A lone tryptophan, set in a helix beside loops rich in charged residues, marked the binding site on the target, a bacterial DUF433 domain-containing protein. The binder was a nanobody, numbered here sequentially, as is the target. All structures and outcomes were computed predictions, and none came from an assay.

Target sequence: MSYQDIITIEPDKRGGKPCIRRMRITVYDVLGWLASGMSYAEILEDFPELTEDDIRACLEFAADREHRLVATVGAA

Starting nanobody: EVQLVESGGGLVQPGGSLRLSCAASGFNFDEYEMSWVRQAPGKGLEWVATIDVDGSETDYVDSVKGRFTISRDNAKKSLYLQMNSLRAEDTAVYYCAADKPPSPGNTDTTSYRGQGTLVTVSS

Backbone model:
């Protein structure tokens, strides 16, 4: 569904970073695991409290935040 | 036993500076991201700043950017907050907080928070 129903921000959790459903697992934790080559199934095995929708919400959150960003790193 | 002990709070005039310290013991300090969180009288908690496990990344709430600097010394198991150009709205109890980032194979998300140190900015 929408990441807005899943992603929460609380000042006393993980440095105020966006977390999944008031847990202490951040969007950036999940993105890092995916980037390291983990599949959805592998992540859900280690973190059975998560769902496929939770992982997808992390991707949607990240994509939405970076949508308007023009990256200059590759042009250097 | 886990302890996080804040110090360095006190009464300071607007425009002044303070340096807060947080001494950690009883856990592997260098595995934890560290934050400062504050609570003004009668208000809820407000996140202030965070520093990554090795000190490579820092982040701040907009209202303190350019005035506050978070740092850590993993050898001394200590966290610091240098607060410059203090304002009345910075008056709060400042808490040191620790969060262990989860990883595959180590899914524990332990967290700790100290007892706080009071900062009062008043003329």

At the outset, the binder's CDR3 loop lay across target R24, I25, W33 and F47, while its framework, CDR1 and CDR2 met the target loop from P11 to K17.

The first candidate combined P101W and P102Y in CDR3. P101 had grazed target R14, and P102 had nestled against I25, D29, W33 and F47. In our computational screen, the pair was predicted to weaken binding greatly. No reliable bound arrangement emerged. Bulky rings may have crowded the site or reshaped the loop, but neither replacement was tested alone.

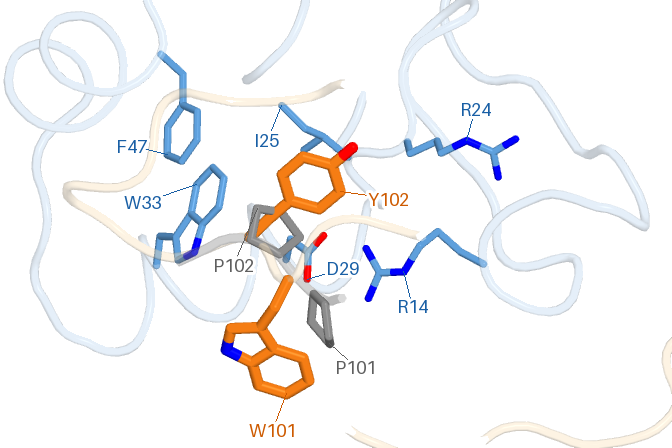
P101W and P102Y near target R14, W33 and F47, with old side chains gray, new ones orange and target residues blue. In every panel, a dashed line is a polar contact in that particular model; the text goes by what most predictions agree on, which may be fewer bonds.

The next candidate carried T109Y, replacing a CDR3 threonine that rested against target R24. In this variant, the binder's predicted hold was about unchanged. The tyrosine reached target R24, I25 and F47 and hydrogen-bonded to E49, yet the added contacts brought no clear gain. The starting design remained the current lead.

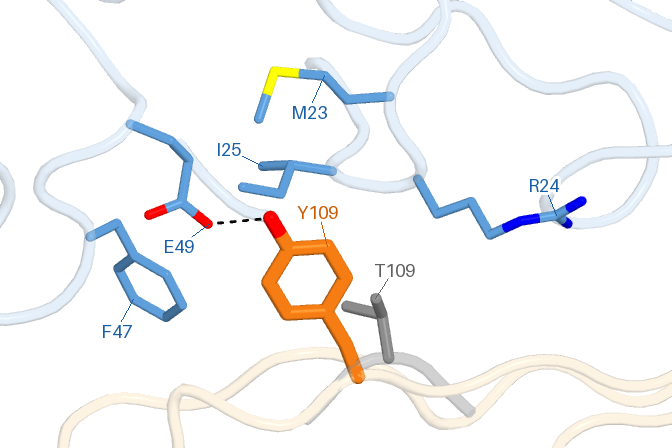
T109Y beside target R24, I25, F47 and E49.

M34L in CDR1 came together with S103K and S111G in CDR3. M34 had made no steady contact, S103 had brushed target W33 and F47, and S111 had leaned on R24. With these replacements, the modelled binder held the target more firmly, and it became the current lead. L34 and K103 added no contacts, and G111 and T109 eased away from target R24, while framework V37 met target D12. The binder may have settled differently, though no single replacement could be credited.

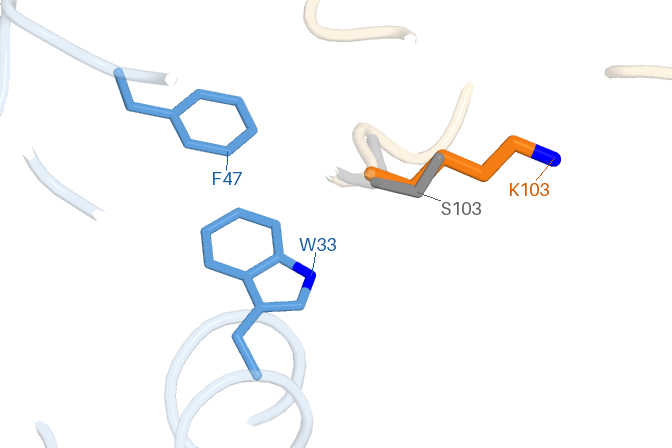
S103K near target W33 and F47.

T107P replaced a CDR3 threonine lying against target D46 and F47. It was predicted to leave binding about the same and was not kept. The proline retained F47 but lost D46, while binder T109 regained target R24, possibly an even trade.

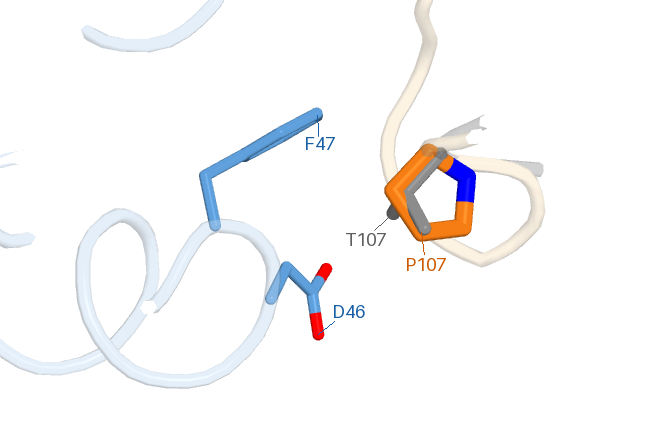
T107P beside target D46 and F47.

Another candidate paired T50S in CDR2 with P102K. T50 had touched target G15, and P102 had occupied the patch around W33. In this variant, the computed hold was weaker. S50 only skimmed G15. K102 contacted target R24, I25, D29 and W33, with a backbone hydrogen bond to W33, but lost F47, and the binder's packing around target R14 loosened. A flexible, charged chain may have suited this largely nonpolar patch less than proline, though T50S could have contributed.

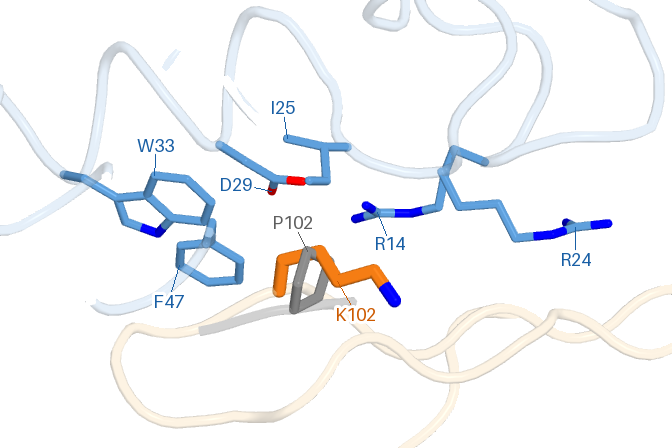
P102K among target R24, I25, D29, W33 and F47.

E33Y replaced the CDR1 glutamate that formed salt bridges with target R14 and K17. With E33Y, the binder was predicted to hold the target less firmly. The tyrosine found no steady partner, suggesting that an aromatic ring could not stand in for a negative charge beside these basic residues.

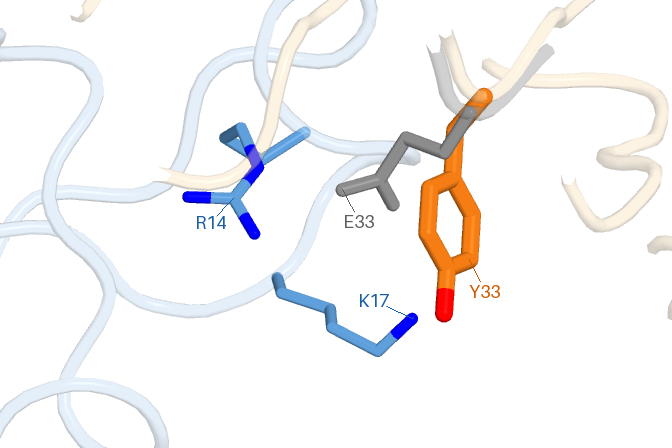
E33Y near target R14 and K17.

D99Y changed a CDR3 aspartate that touched target K13 and R14, hydrogen-bonded to the R14 backbone and formed a salt bridge with R24. In our screen, it was predicted to weaken binding sharply, and the binder could not be placed with confidence. The small carboxylate probably tied two parts of the site together as a large neutral ring could not.

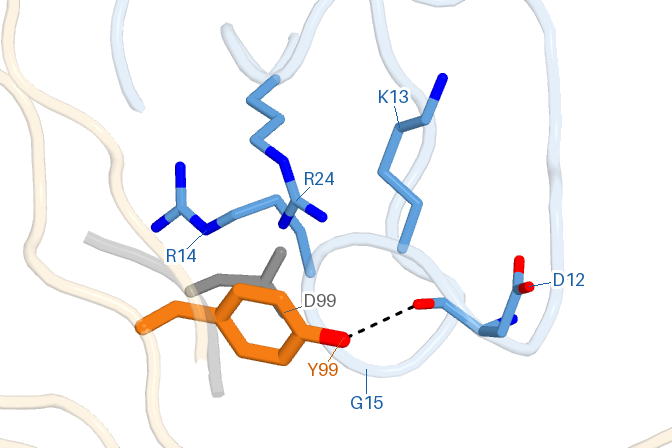
D99Y among target K13, R14 and R24.

P102E put a glutamate where proline had met target I25, D29, W33 and F47. In this variant, the predicted hold was far weaker, with no dependable structure to inspect. A negative charge among nonpolar groups and close to acidic D29 was a plausible cause, as was the loss of proline's stiffness.

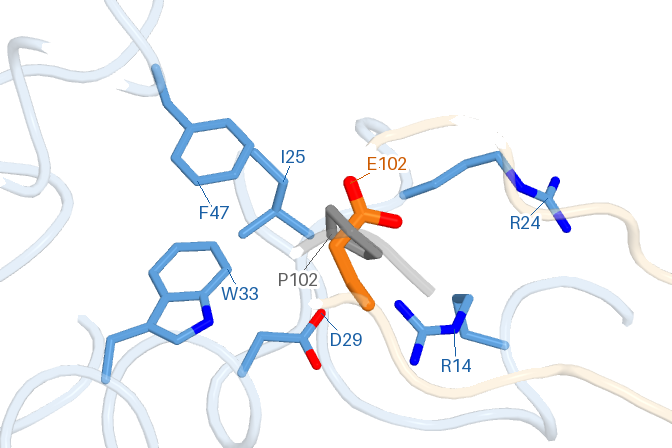
P102E near target I25, D29, W33 and F47.

E33Q and T107I were then tried together. E33 had paired with target R14 and K17, and T107 had contacted D46 and F47. With both replacements, the modelled binder held the target less firmly. Q33 offered R14 a hydrogen bond in place of the salt bridges, and I107 kept only F47. Alongside E33Y, this pointed to a need for charge at binder position 33, although T107I may have shared the blame.

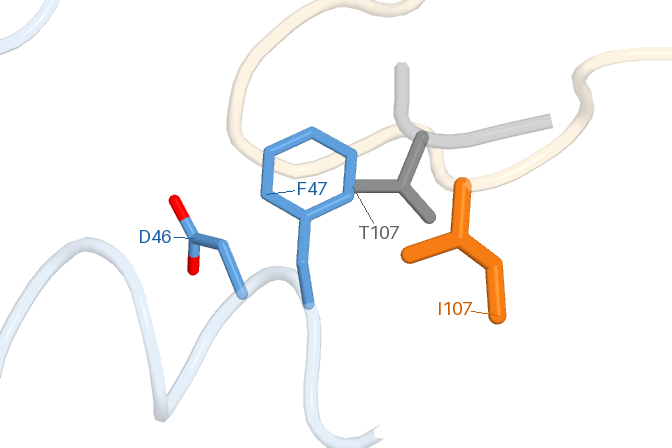
T107I beside target D46 and F47.

T109Y returned, now on the current lead carrying M34L, S103K and S111G, where T109 only grazed target R24 and I25. It was predicted to strengthen binding and was carried forward. The ring lay against target R24, I25, F47 and E49, with a hydrogen bond to E49. Similar contacts had brought no clear gain earlier, so the benefit apparently depended on the surrounding binder sequence, perhaps on room left by G111.

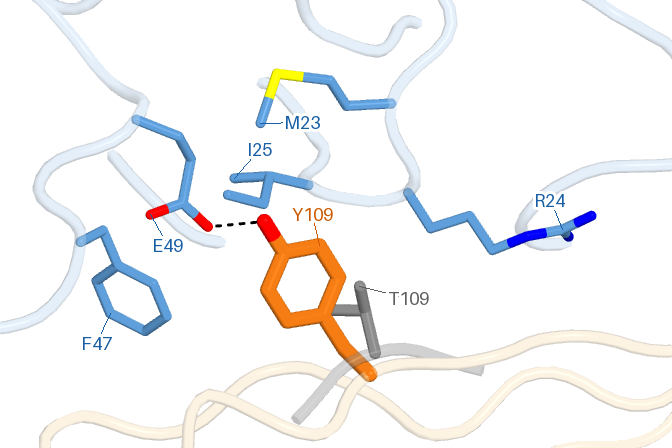
T109Y among target M23, R24, I25, F47 and E49.

The following candidate joined N28T and E31D in CDR1 with T107P. Neither CDR1 residue had steadily touched the target, and T107 by now only brushed target D46. In this variant, the computed hold was essentially unchanged, and the current lead stayed. T28 and D31 remained out of contact while P107 met target F47, again suggesting that proline was merely tolerated there.

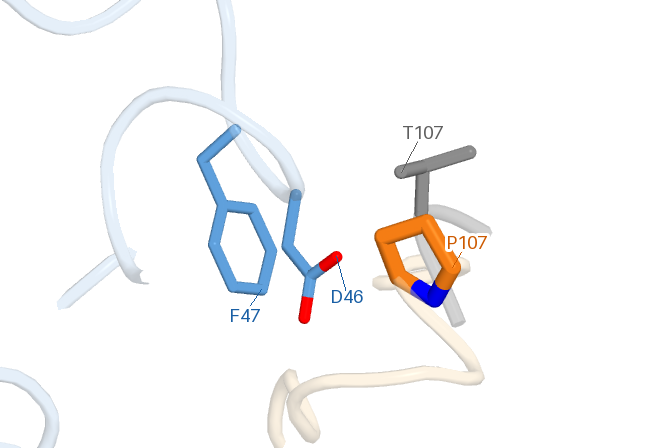
T107P near target D46 and F47.

A97Y, P102L and G111Q all enlarged CDR3 side chains. A97 had lightly touched target D12, G111 had skimmed R24, and P102 had sat against W33 and its neighbors. With these replacements, the binder was expected to hold the target less firmly. Y97 met target D12, and Q111 hydrogen-bonded to R24 and the D12 backbone, but L102 lost F47 and binder V37 lost D12. The added bulk may have disturbed the fit, though the individual effects could not be separated.

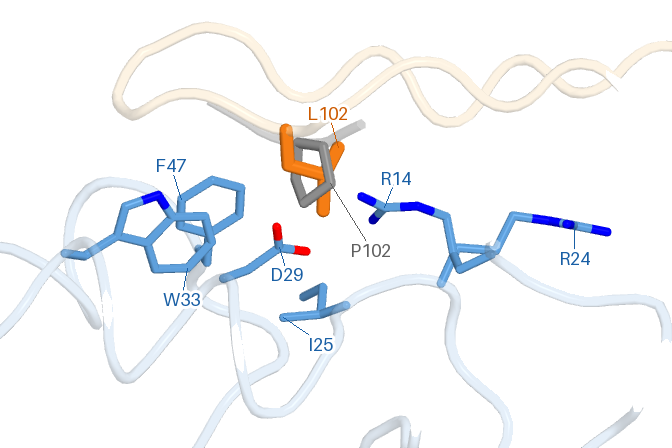
P102L among target I25, D29, W33 and F47.

V53Q in CDR2 was paired with T110P in CDR3. V53 had no steady partner, and T110 lay at the fringe of target R24. In our screen, the pair was predicted to strengthen binding, and this candidate became the current lead. The contacts did not explain the gain, since neither position added any and binder D99 lost its contact with target K13. Proline might have steadied the loop, but its effect was not isolated.

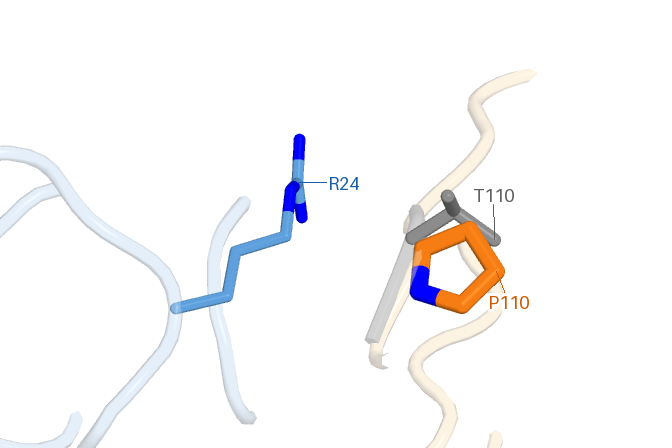
T110P near target R24.

Y109E replaced the tyrosine spanning target R24, I25, F47 and E49. In this variant, the predicted hold was much weaker. The glutamate scarcely reached R24, and CDR3 shifted: P102 lost target F47, and P104 moved from W33 and M38 to D46 and F47. Losing the ring, perhaps along with repulsion from target E49, probably unseated the loop.

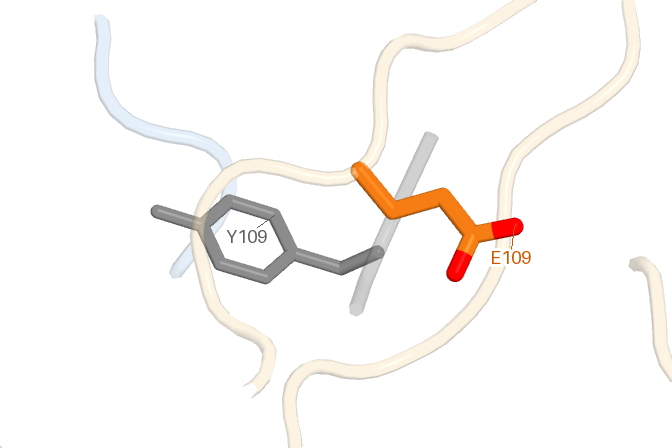
Y109E, with the earlier binder laid onto the new pose.

G111W put a tryptophan where glycine had hardly touched target R24. With G111W, the modelled binder held the target less firmly. The ring rested on R24, and the binder regained a salt bridge to target K17 and a hydrogen bond to the G15 backbone, so the contacts did not account for the decline. Glycine's small size or backbone freedom may have mattered more.

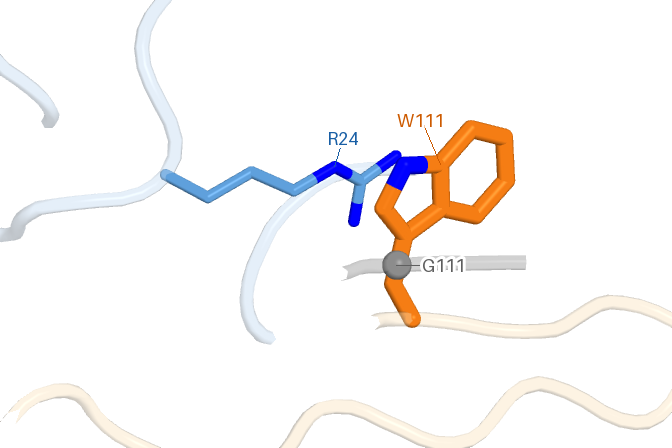
G111W beside target R24.

D99L and Y109F each removed a polar group. D99 had linked target R14 and R24, and Y109 had hydrogen-bonded to E49. The pair was predicted to weaken binding severely, and no trustworthy complex emerged. Given D99Y, losing the aspartate was a likely cause, but the value of the tyrosine hydroxyl remained unresolved.

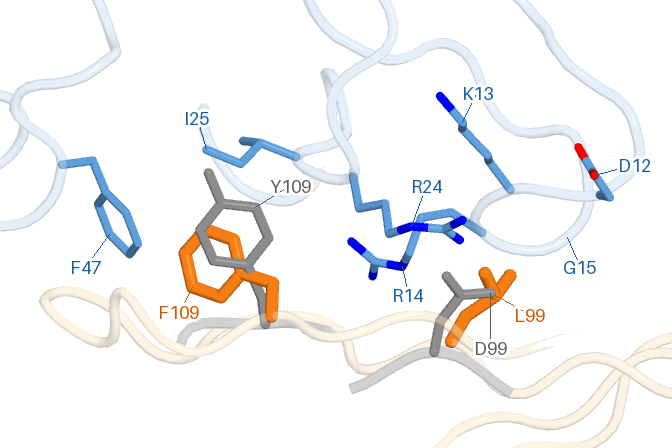
D99L and Y109F laid onto the earlier design's pose, near target R14, R24, I25 and F47.

The best design overall carried M34L, V53Q, S103K, T109Y, T110P and S111G. It was predicted to bind far better than the starting nanobody, with moderate confidence in its modelled interface.

Final sequence: EVQLVESGGGLVQPGGSLRLSCAASGFNFDEYELSWVRQAPGKGLEWVATIDQDGSETDYVDSVKGRFTISRDNAKKSLYLQMNSLRAEDTAVYYCAADKPPKPGNTDYPGYRGQGTLVTVSS

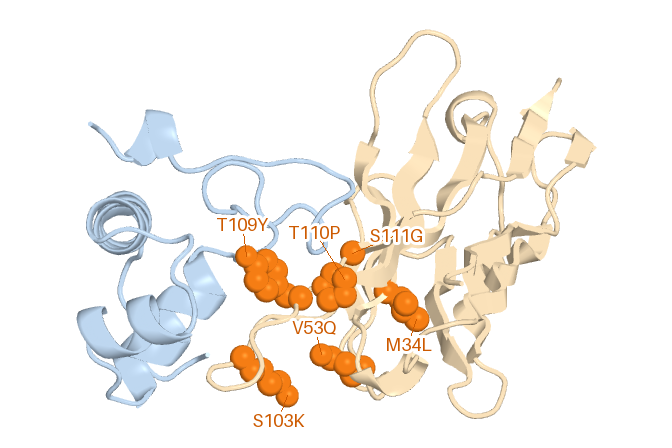
The whole final complex, with the target pale blue, the binder pale orange and side chains that differ from the start as orange spheres.

Against this target, the predictions favored acidic side chains at binder positions 33 and 99, facing target R14 and R24. They favored a compact proline at 102 against target I25, D29, W33 and F47, and, once L34, K103 and G111 were present, a tyrosine at 109 reaching from target R24 to E49. Q53 and P110 helped as a pair. Binder P104 and G105, with framework V37, L45, W47 and R113, also lined the interface but were never varied. The changes to avoid were those that removed either acid, put a charged or larger residue at 102, placed an acid at 109 or added bulk at 111, even when they brought new contacts.